Scientist: The target is a phage tail assembly chaperone from Nitrosomonadaceae: MTQPKLKITPNPTFQGEVPIGGHGEAEPLVLQITFRHMGKKAARAWLVGMEGSERPAADTLLEIVSGVQDESGVEIPASAAVFEELMDNYPQPFADIVTAWSDFLTGARQKN
The starting binder is a nanobody: EVQLVESGGGLVQAGGSLRLSCVASGIGANVDPMAWYRQPPGNERDWVATIVNRLILYADSVKGRFTVSRDNAKNTLYLQMNSLEPEDTATYYCWDLVNRIWGQGTLVTVSS

A model of the two together, with the target as the first chain:
């Protein structure tokens, strides 16, 4: 049996379930997202660097998300069109995705 | 359409305090996620602080002196500015990270 080995620089992506707030649902809906890995220093720089940008919010999400699962559970590449549709149909998917991304980068400490 | 209106600016002596408000209105308007920027006279806009859900980040130059808070019932974001310095003189703007909309700004002048 092979023991897992710690990588000082982790894999370039990781997956997580992102709760997306719906229209009055008691529980959030869940979207499976593949995120691009980023160290905490780079993540702070990313959050700071997107402010004041005239780039659409959907395009900035592509910088941290590489894939989402469709309804059948198949991984598809992220696209601006997917995020534009989410932002048009749900109350705060941008904040939900960015918050979940930050939680995954910092681990369980965000849940305290 | 989303509109942002800043208020609370004014003239204050060095060492003083001010509280700025950013009120969001219109369909889809929220004060989270949101950022504060400032534009010193004759200079570019500089980032001050960002809120995304429970994530709050500050520029190093204001950390420990400025505090962001919000009142969701009033759809209002606040910037409490303490220990003001002449270098804090600027027009302060809120910026909606999702809708990519600026407010009109509120002028803060800190005299020595």
């Amino acid at each position: 049996m092979t023991q897992p080995k710690l990588k000082i620089t982790p894999n370039p992506t990781f997956q997580g379930e992102v709760p997306i707030g719906g229209h009055g649902e008691a529980e959030p809906l869940v979207l499976q997202i593949t995120f691009r890995h980023m160290g905490k220093k780079a993540a702070r720089a990313w959050l700071v660097g997107m402010e004041g940008s005239e780039r659409p919010a959907a395009d900035t999400l592509l910088e941290i998300v590489s894939g989402v699962q469709d309804e059948s559970g198949v991984e598809i590449p992220a696209s601006a069109a997917v995020f534009e549709e989410l932002m048009d149909n749900y109350p705060q998917p941008f904040a939900d995705i960015v918050t979940a991304w930050s939680d995954f980068l910092t681990g369980a400490r965000q849940k305290n | 359409e989303v509109q942002l209106v800043e208020s609370g600016g004014g003239l204050v002596q060095a060492g003083g305090s001010l509280r700025l408000s950013c009120v969001a209105s219109g369909i889809g308007a929220n004060v989270d996620p949101m950022a504060w920027y400032r534009q010193p006279p004759g200079n570019e806009r500089d980032w001050v602080a960002t809120i995304v859900n429970r994530l709050i980040l500050y520029a190093d130059s204001v950390k420990g002196r400025f505090t962001v808070s919000r009142d969701n019932a009033k759809n209002t974001l606040y910037l409490q500015m303490n220990s003001l310095e002449p270098e804090d003189t600027a027009t302060y703007y809120c910026w909606d990270l999702v809708n990519r909309i600026w407010g009109q700004g509120t002028l803060v002048t800190v005299s020595s």
Both are numbered sequentially, with no antibody numbering scheme. How does the nanobody sit?

Colleague: It covers a largely helical surface. Its Tyr37, Trp47 and Thr50 hydrogen-bond to the target's Glu51, with binder Trp95 packed alongside. Binder Pro33, Leu97 and Val98 touch target Phe94. In CDR2, Arg54 forms a salt bridge with target Asp103, while Arg100 in CDR3 bonds to a target loop. These structures and all changes in binding are computed, not measured. Each mutant is compared with the reference, the best design so far.

Scientist: What does L97M+V98I do?

Colleague: It is expected to hurt. Both original CDR3 residues rest against target Phe94. The replacements are still hydrophobic but differently shaped, and the mutant has no reliable pose to show what changes.

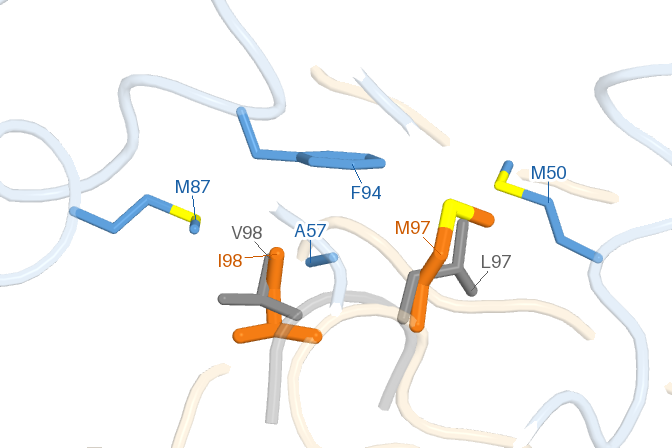
L97M+V98I near target Met50 and Phe94, with old side chains gray, new ones orange and target residues blue. The close-ups each come from a single predicted structure, whose polar contacts are dashed; the text follows the consensus of the predictions, so the two can differ.

Scientist: And T50S+L55V, in CDR2?

Colleague: Computed binding goes down sharply. Binder Thr50 bonds to target Glu51, while Leu55 only grazes target Ser102. Serine keeps the hydroxyl, so with the placement uncertain, the contacts don't explain the drop.

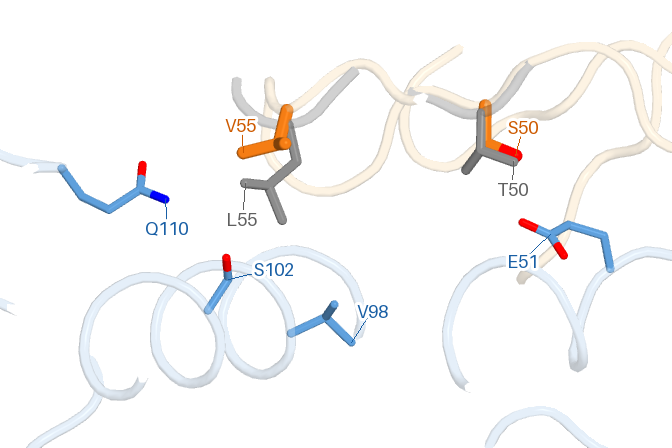
T50S+L55V overlaid on the reference pose, near target Glu51 and Ser102.

Scientist: How about Y58E+R100H?

Colleague: That is computed to be unfavorable, and its pose is unclear. Binder Tyr58 bonds to target Arg44 through its backbone, which glutamate also has. Binder Arg100 reaches target Thr60 and the backbone of Met50, Ser53 and Arg55, and histidine may be too short for that.

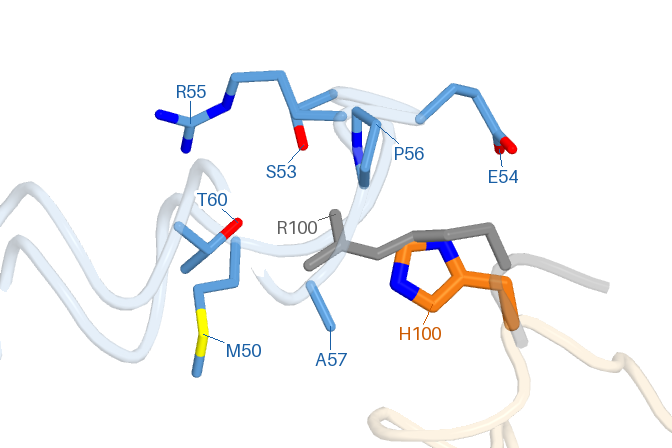
R100H beside target Met50, Ser53, Arg55 and Thr60.

Scientist: What about P33Y alone?

Colleague: It is predicted to be very damaging. The compact CDR1 proline sits against target Phe94 and Ala95. A large aromatic ring may not fit there, though no dependable pose confirms it.

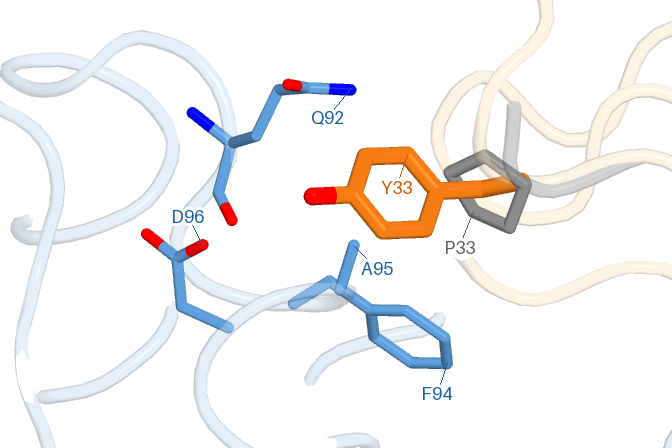
P33Y overlaid on the reference pose, near target Phe94 and Ala95.

Scientist: And P33V+A35V?

Colleague: This mutant is expected to be a much weaker binder. Besides changing the proline, it enlarges binder Ala35, which touches target Glu51. Branched valines could crowd either spot, but their placement is unresolved.

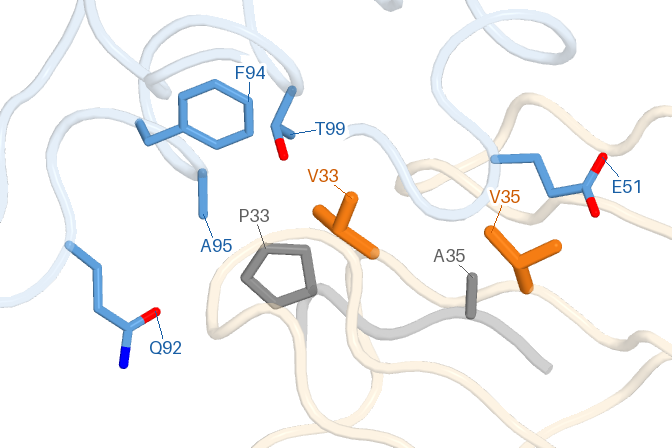
P33V+A35V with target Glu51, Phe94 and Ala95.

Scientist: What happens with A35G+Y58H?

Colleague: Computed binding again falls a long way, with no convincing pose. Glycine removes the methyl that meets target Glu51 and may loosen the binder's backbone. Histidine alters the residue bonded to target Arg44, so either edit could be responsible.

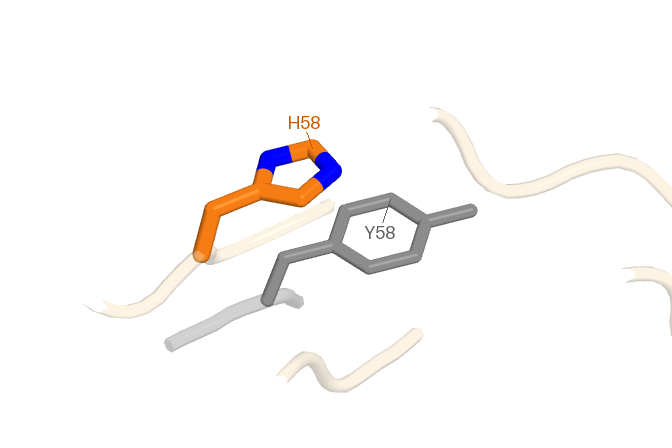
Y58H, with no target residue close enough to be drawn.

Scientist: What does V98I do by itself?

Colleague: It is expected to hurt, even without L97M. The pose is uncertain, but the binder's contact with target Phe94 may have little room for an extra carbon.

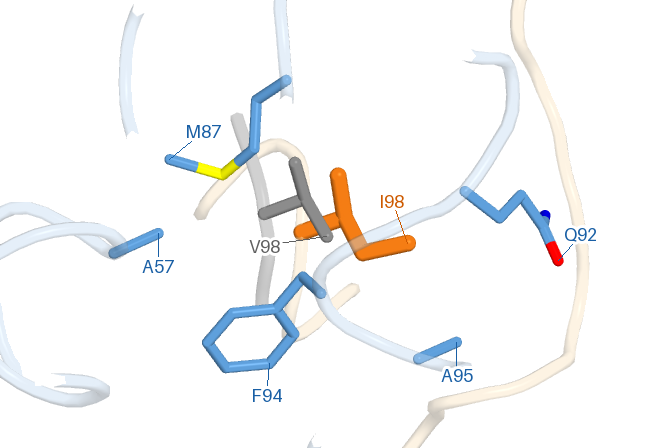
V98I near target Met87, Phe94 and Ala95.

Scientist: Then T50K+W95H?

Colleague: The pair is computed to be highly unfavorable. Binder Thr50 bonds to target Glu51, and Trp95 lies across target Met50 through Ser53. Lysine might complement the glutamate but is much longer, and histidine covers less surface. No trustworthy pose separates those effects.

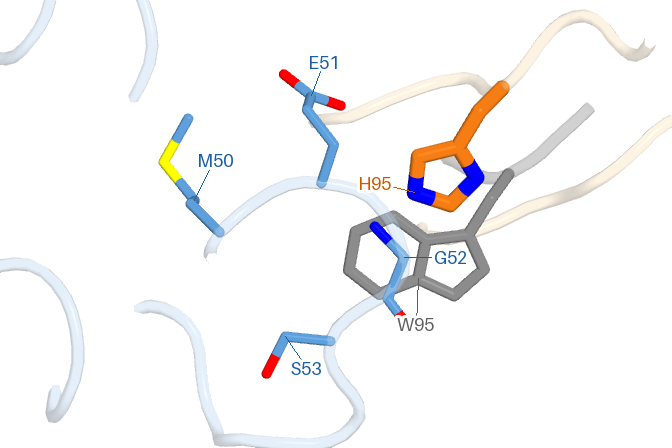
W95H beside target Met50, Glu51, Gly52 and Ser53.

Scientist: How does P33L+R54T fare?

Colleague: It is predicted to be advantageous and becomes the reference. Binder Leu33 packs against target Val98, in place of proline's contacts with Phe94 and Ala95. Binder Thr54 trades the salt bridge for hydrogen bonds to target Asp103 and Thr106. The binder's Val52 gains a backbone bond to target Ser102, while its Asp32 loses one to target Gln92. The short hydroxyl side chain may let CDR2 settle against the helix, but neither edit can take sole credit.

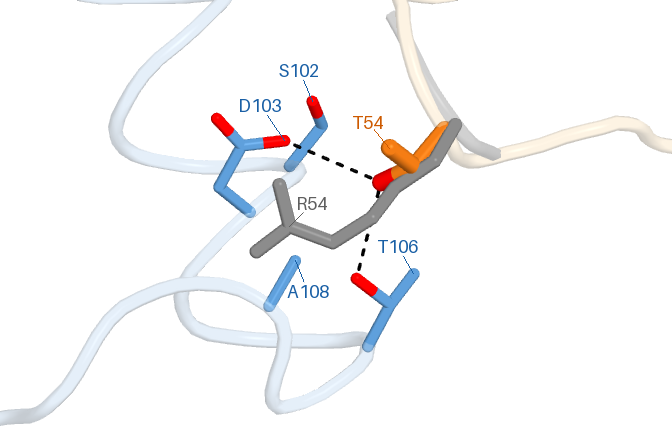
R54T near target Ser102, Asp103 and Thr106, with the old binder overlaid on the new pose.

Scientist: From there, what about V52A+N53S?

Colleague: Computed binding goes up, and both edits carry forward. Binder Ala52 gives up packing on target Val98 and Ser102, but keeps the Leu47 contact and the backbone bond to Ser102. Binder Ser53, like the asparagine, touches target Thr99 and bonds to Asp103. The neighboring Thr54 adds a backbone bond to that aspartate, suggesting that smaller side chains allow a closer approach.

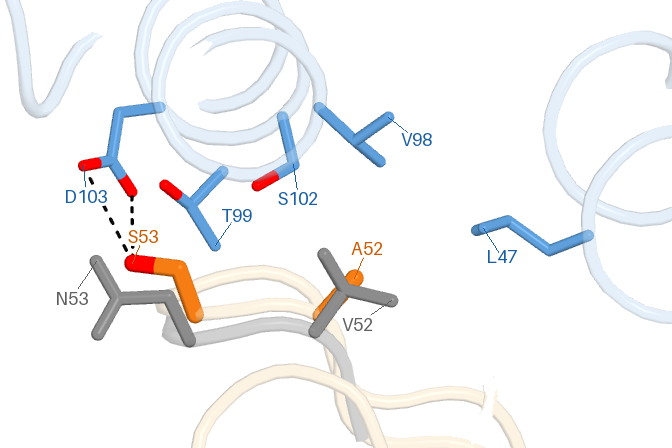
V52A+N53S with target Leu47, Thr99, Ser102 and Asp103.

Scientist: And T54R+W95T?

Colleague: That is expected to hurt badly. Restoring arginine at binder position 54 loses the bonds to target Asp103 and Thr106, leaving only packing on Ala108. Binder Thr95 hardly reaches target Glu51, where tryptophan covers both it and Gly52. Both losses plausibly contribute.

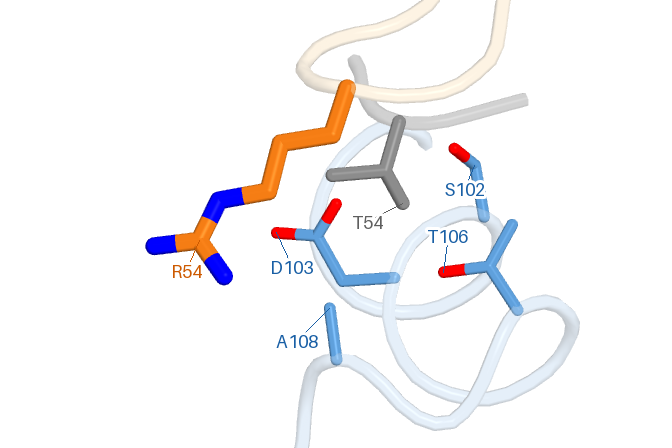
T54R near target Asp103, Thr106 and Ala108.

Scientist: What comes of S53K+R100E?

Colleague: A much weaker binder is expected, with no settled pose. Lysine may be too long for serine's place by target Thr99 and Asp103. Glutamate cannot donate the hydrogen bonds that binder Arg100 gives the target's loop.

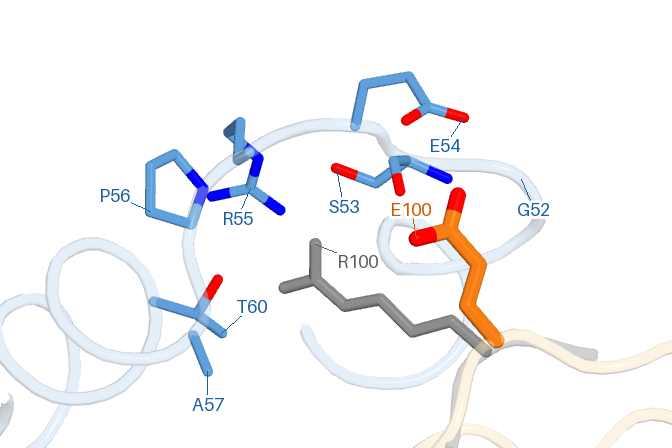
R100E overlaid on the reference pose, near target Ser53, Arg55 and Thr60.

Scientist: How about S53Y+A59Y?

Colleague: It is predicted to be severely damaging. Tyrosines replace binder Ser53, bonded to target Asp103, and Ala59, which just brushes target Arg44. Crowding is possible, but the pose is too uncertain to locate it.

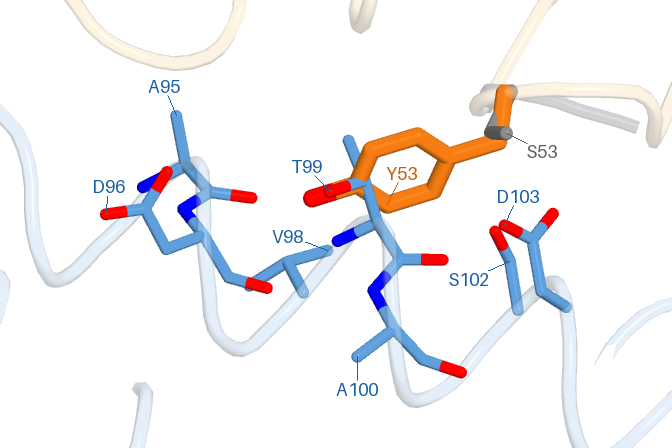
S53Y overlaid on the reference pose, near target Thr99 and Asp103.

Scientist: And L97F+R100G?

Colleague: Computed binding goes down steeply. Binder Phe97 keeps leucine's contact with target Met50, but Gly100 holds none of arginine's bonds to target Ser53, Arg55 and Thr60. Some CDR2 contacts vanish too. The missing arginine is the likelier cause.

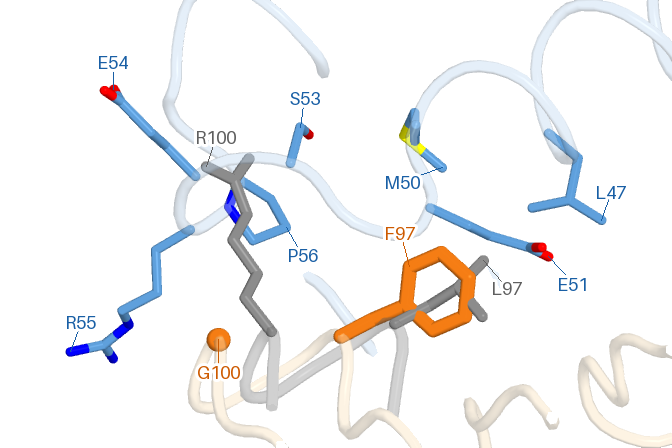
L97F+R100G near target Met50, Ser53 and Arg55.

Scientist: What does S53H+L97Y do?

Colleague: It is predicted to be tolerated, with no clear gain, so the reference stays. Binder His53 preserves the bond to target Asp103, so some larger residues can fit there. Binder Tyr97 retains target Met50 and adds packing and a bond to Leu47's backbone, perhaps offset by binder Ala52 losing that leucine.

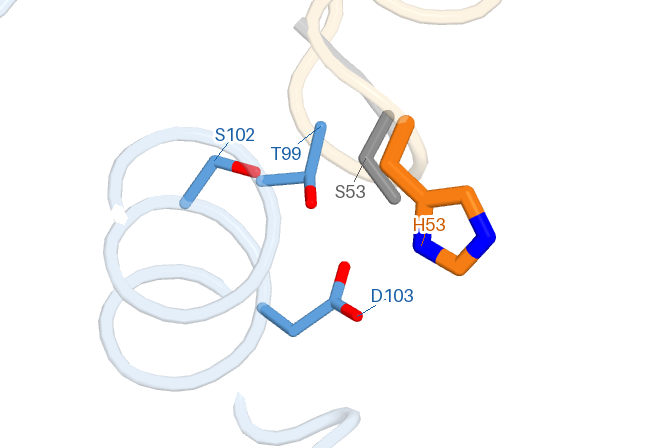
S53H with target Thr99, Ser102 and Asp103.

Scientist: What about L57F?

Colleague: This edit is expected to help and joins the reference. The CDR2 leucine touches only target Arg44, whereas phenylalanine spans Lys40, Ala43, Arg44 and Leu47. Its ring probably suits that surface because lysine and arginine have long hydrocarbon stems. Binder Leu55 also gains packing on target Trp101 and a backbone bond to Ser102, although binder residues 54 and 58 lose backbone bonds.

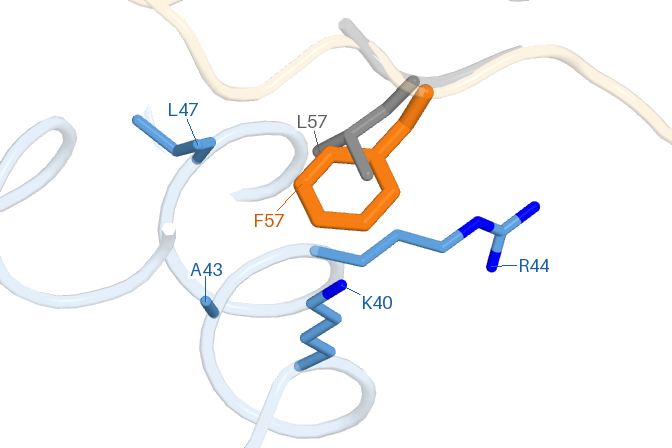
L57F beside target Lys40, Ala43, Arg44 and Leu47.

Scientist: And Y58R+L97I?

Colleague: Computed binding is essentially unchanged, and neither edit is kept. Binder position 58 only skims target Arg44 with either residue, and isoleucine meets target Met50 as leucine does. Binder Thr54 regains its backbone bond while Leu55 loses its recent gains, which may balance out.

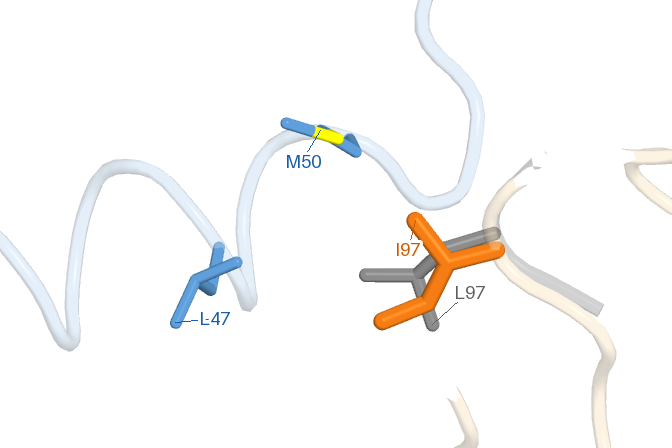
L97I near target Leu47 and Met50.

Scientist: What does R100E do alone?

Colleague: It is computed to be strongly unfavorable, leaving no credible pose. Binder Arg100 bonds to the backbone of target Ser53 and Arg55. A carboxylate would offer acceptors where the carbonyls need donors, and nearby target Glu54 may repel it.

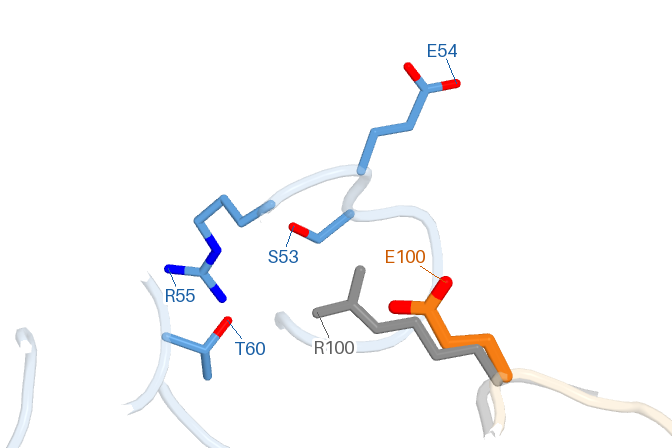
R100E overlaid on the reference pose, near target Ser53, Glu54 and Arg55.

Scientist: Which design comes out best overall?

Colleague: The one carrying P33L+V52A+N53S+R54T+L57F. It has a confidently modelled interface and is expected to be a much stronger binder than the start.
Its sequence is: EVQLVESGGGLVQAGGSLRLSCVASGIGANVDLMAWYRQPPGNERDWVATIASTLIFYADSVKGRFTVSRDNAKNTLYLQMNSLEPEDTATYYCWDLVNRIWGQGTLVTVSS

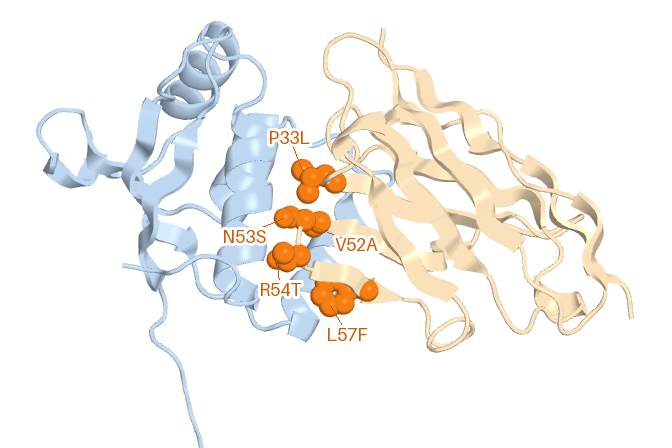
The final complex, with the target pale blue, the binder pale orange and changed side chains as orange spheres.

Scientist: So what does this target want from a binder?

Colleague: The predictions favor a compact CDR2, with alanine at 52 and short hydroxyl residues at 53 and 54, bonding to target Ser102, Asp103 and Thr106. They favor hydrophobic cover around it: binder Phe57 over target Lys40, Ala43, Arg44 and Leu47, and binder Leu33 against target Ala95, Val98 and Thr99. In CDR3, they favor Trp95 on target Met50 and Glu51, Val98 on target Phe94, and Arg100 donating bonds to the loop backbone. Binder position 97 appears more permissive.

The clearest things to avoid are glutamate at binder position 100, tyrosine at 33 and isoleucine at 98. Shrinking Trp95 or changing Ala35 or Thr50 also looks risky, though that evidence comes only from paired edits.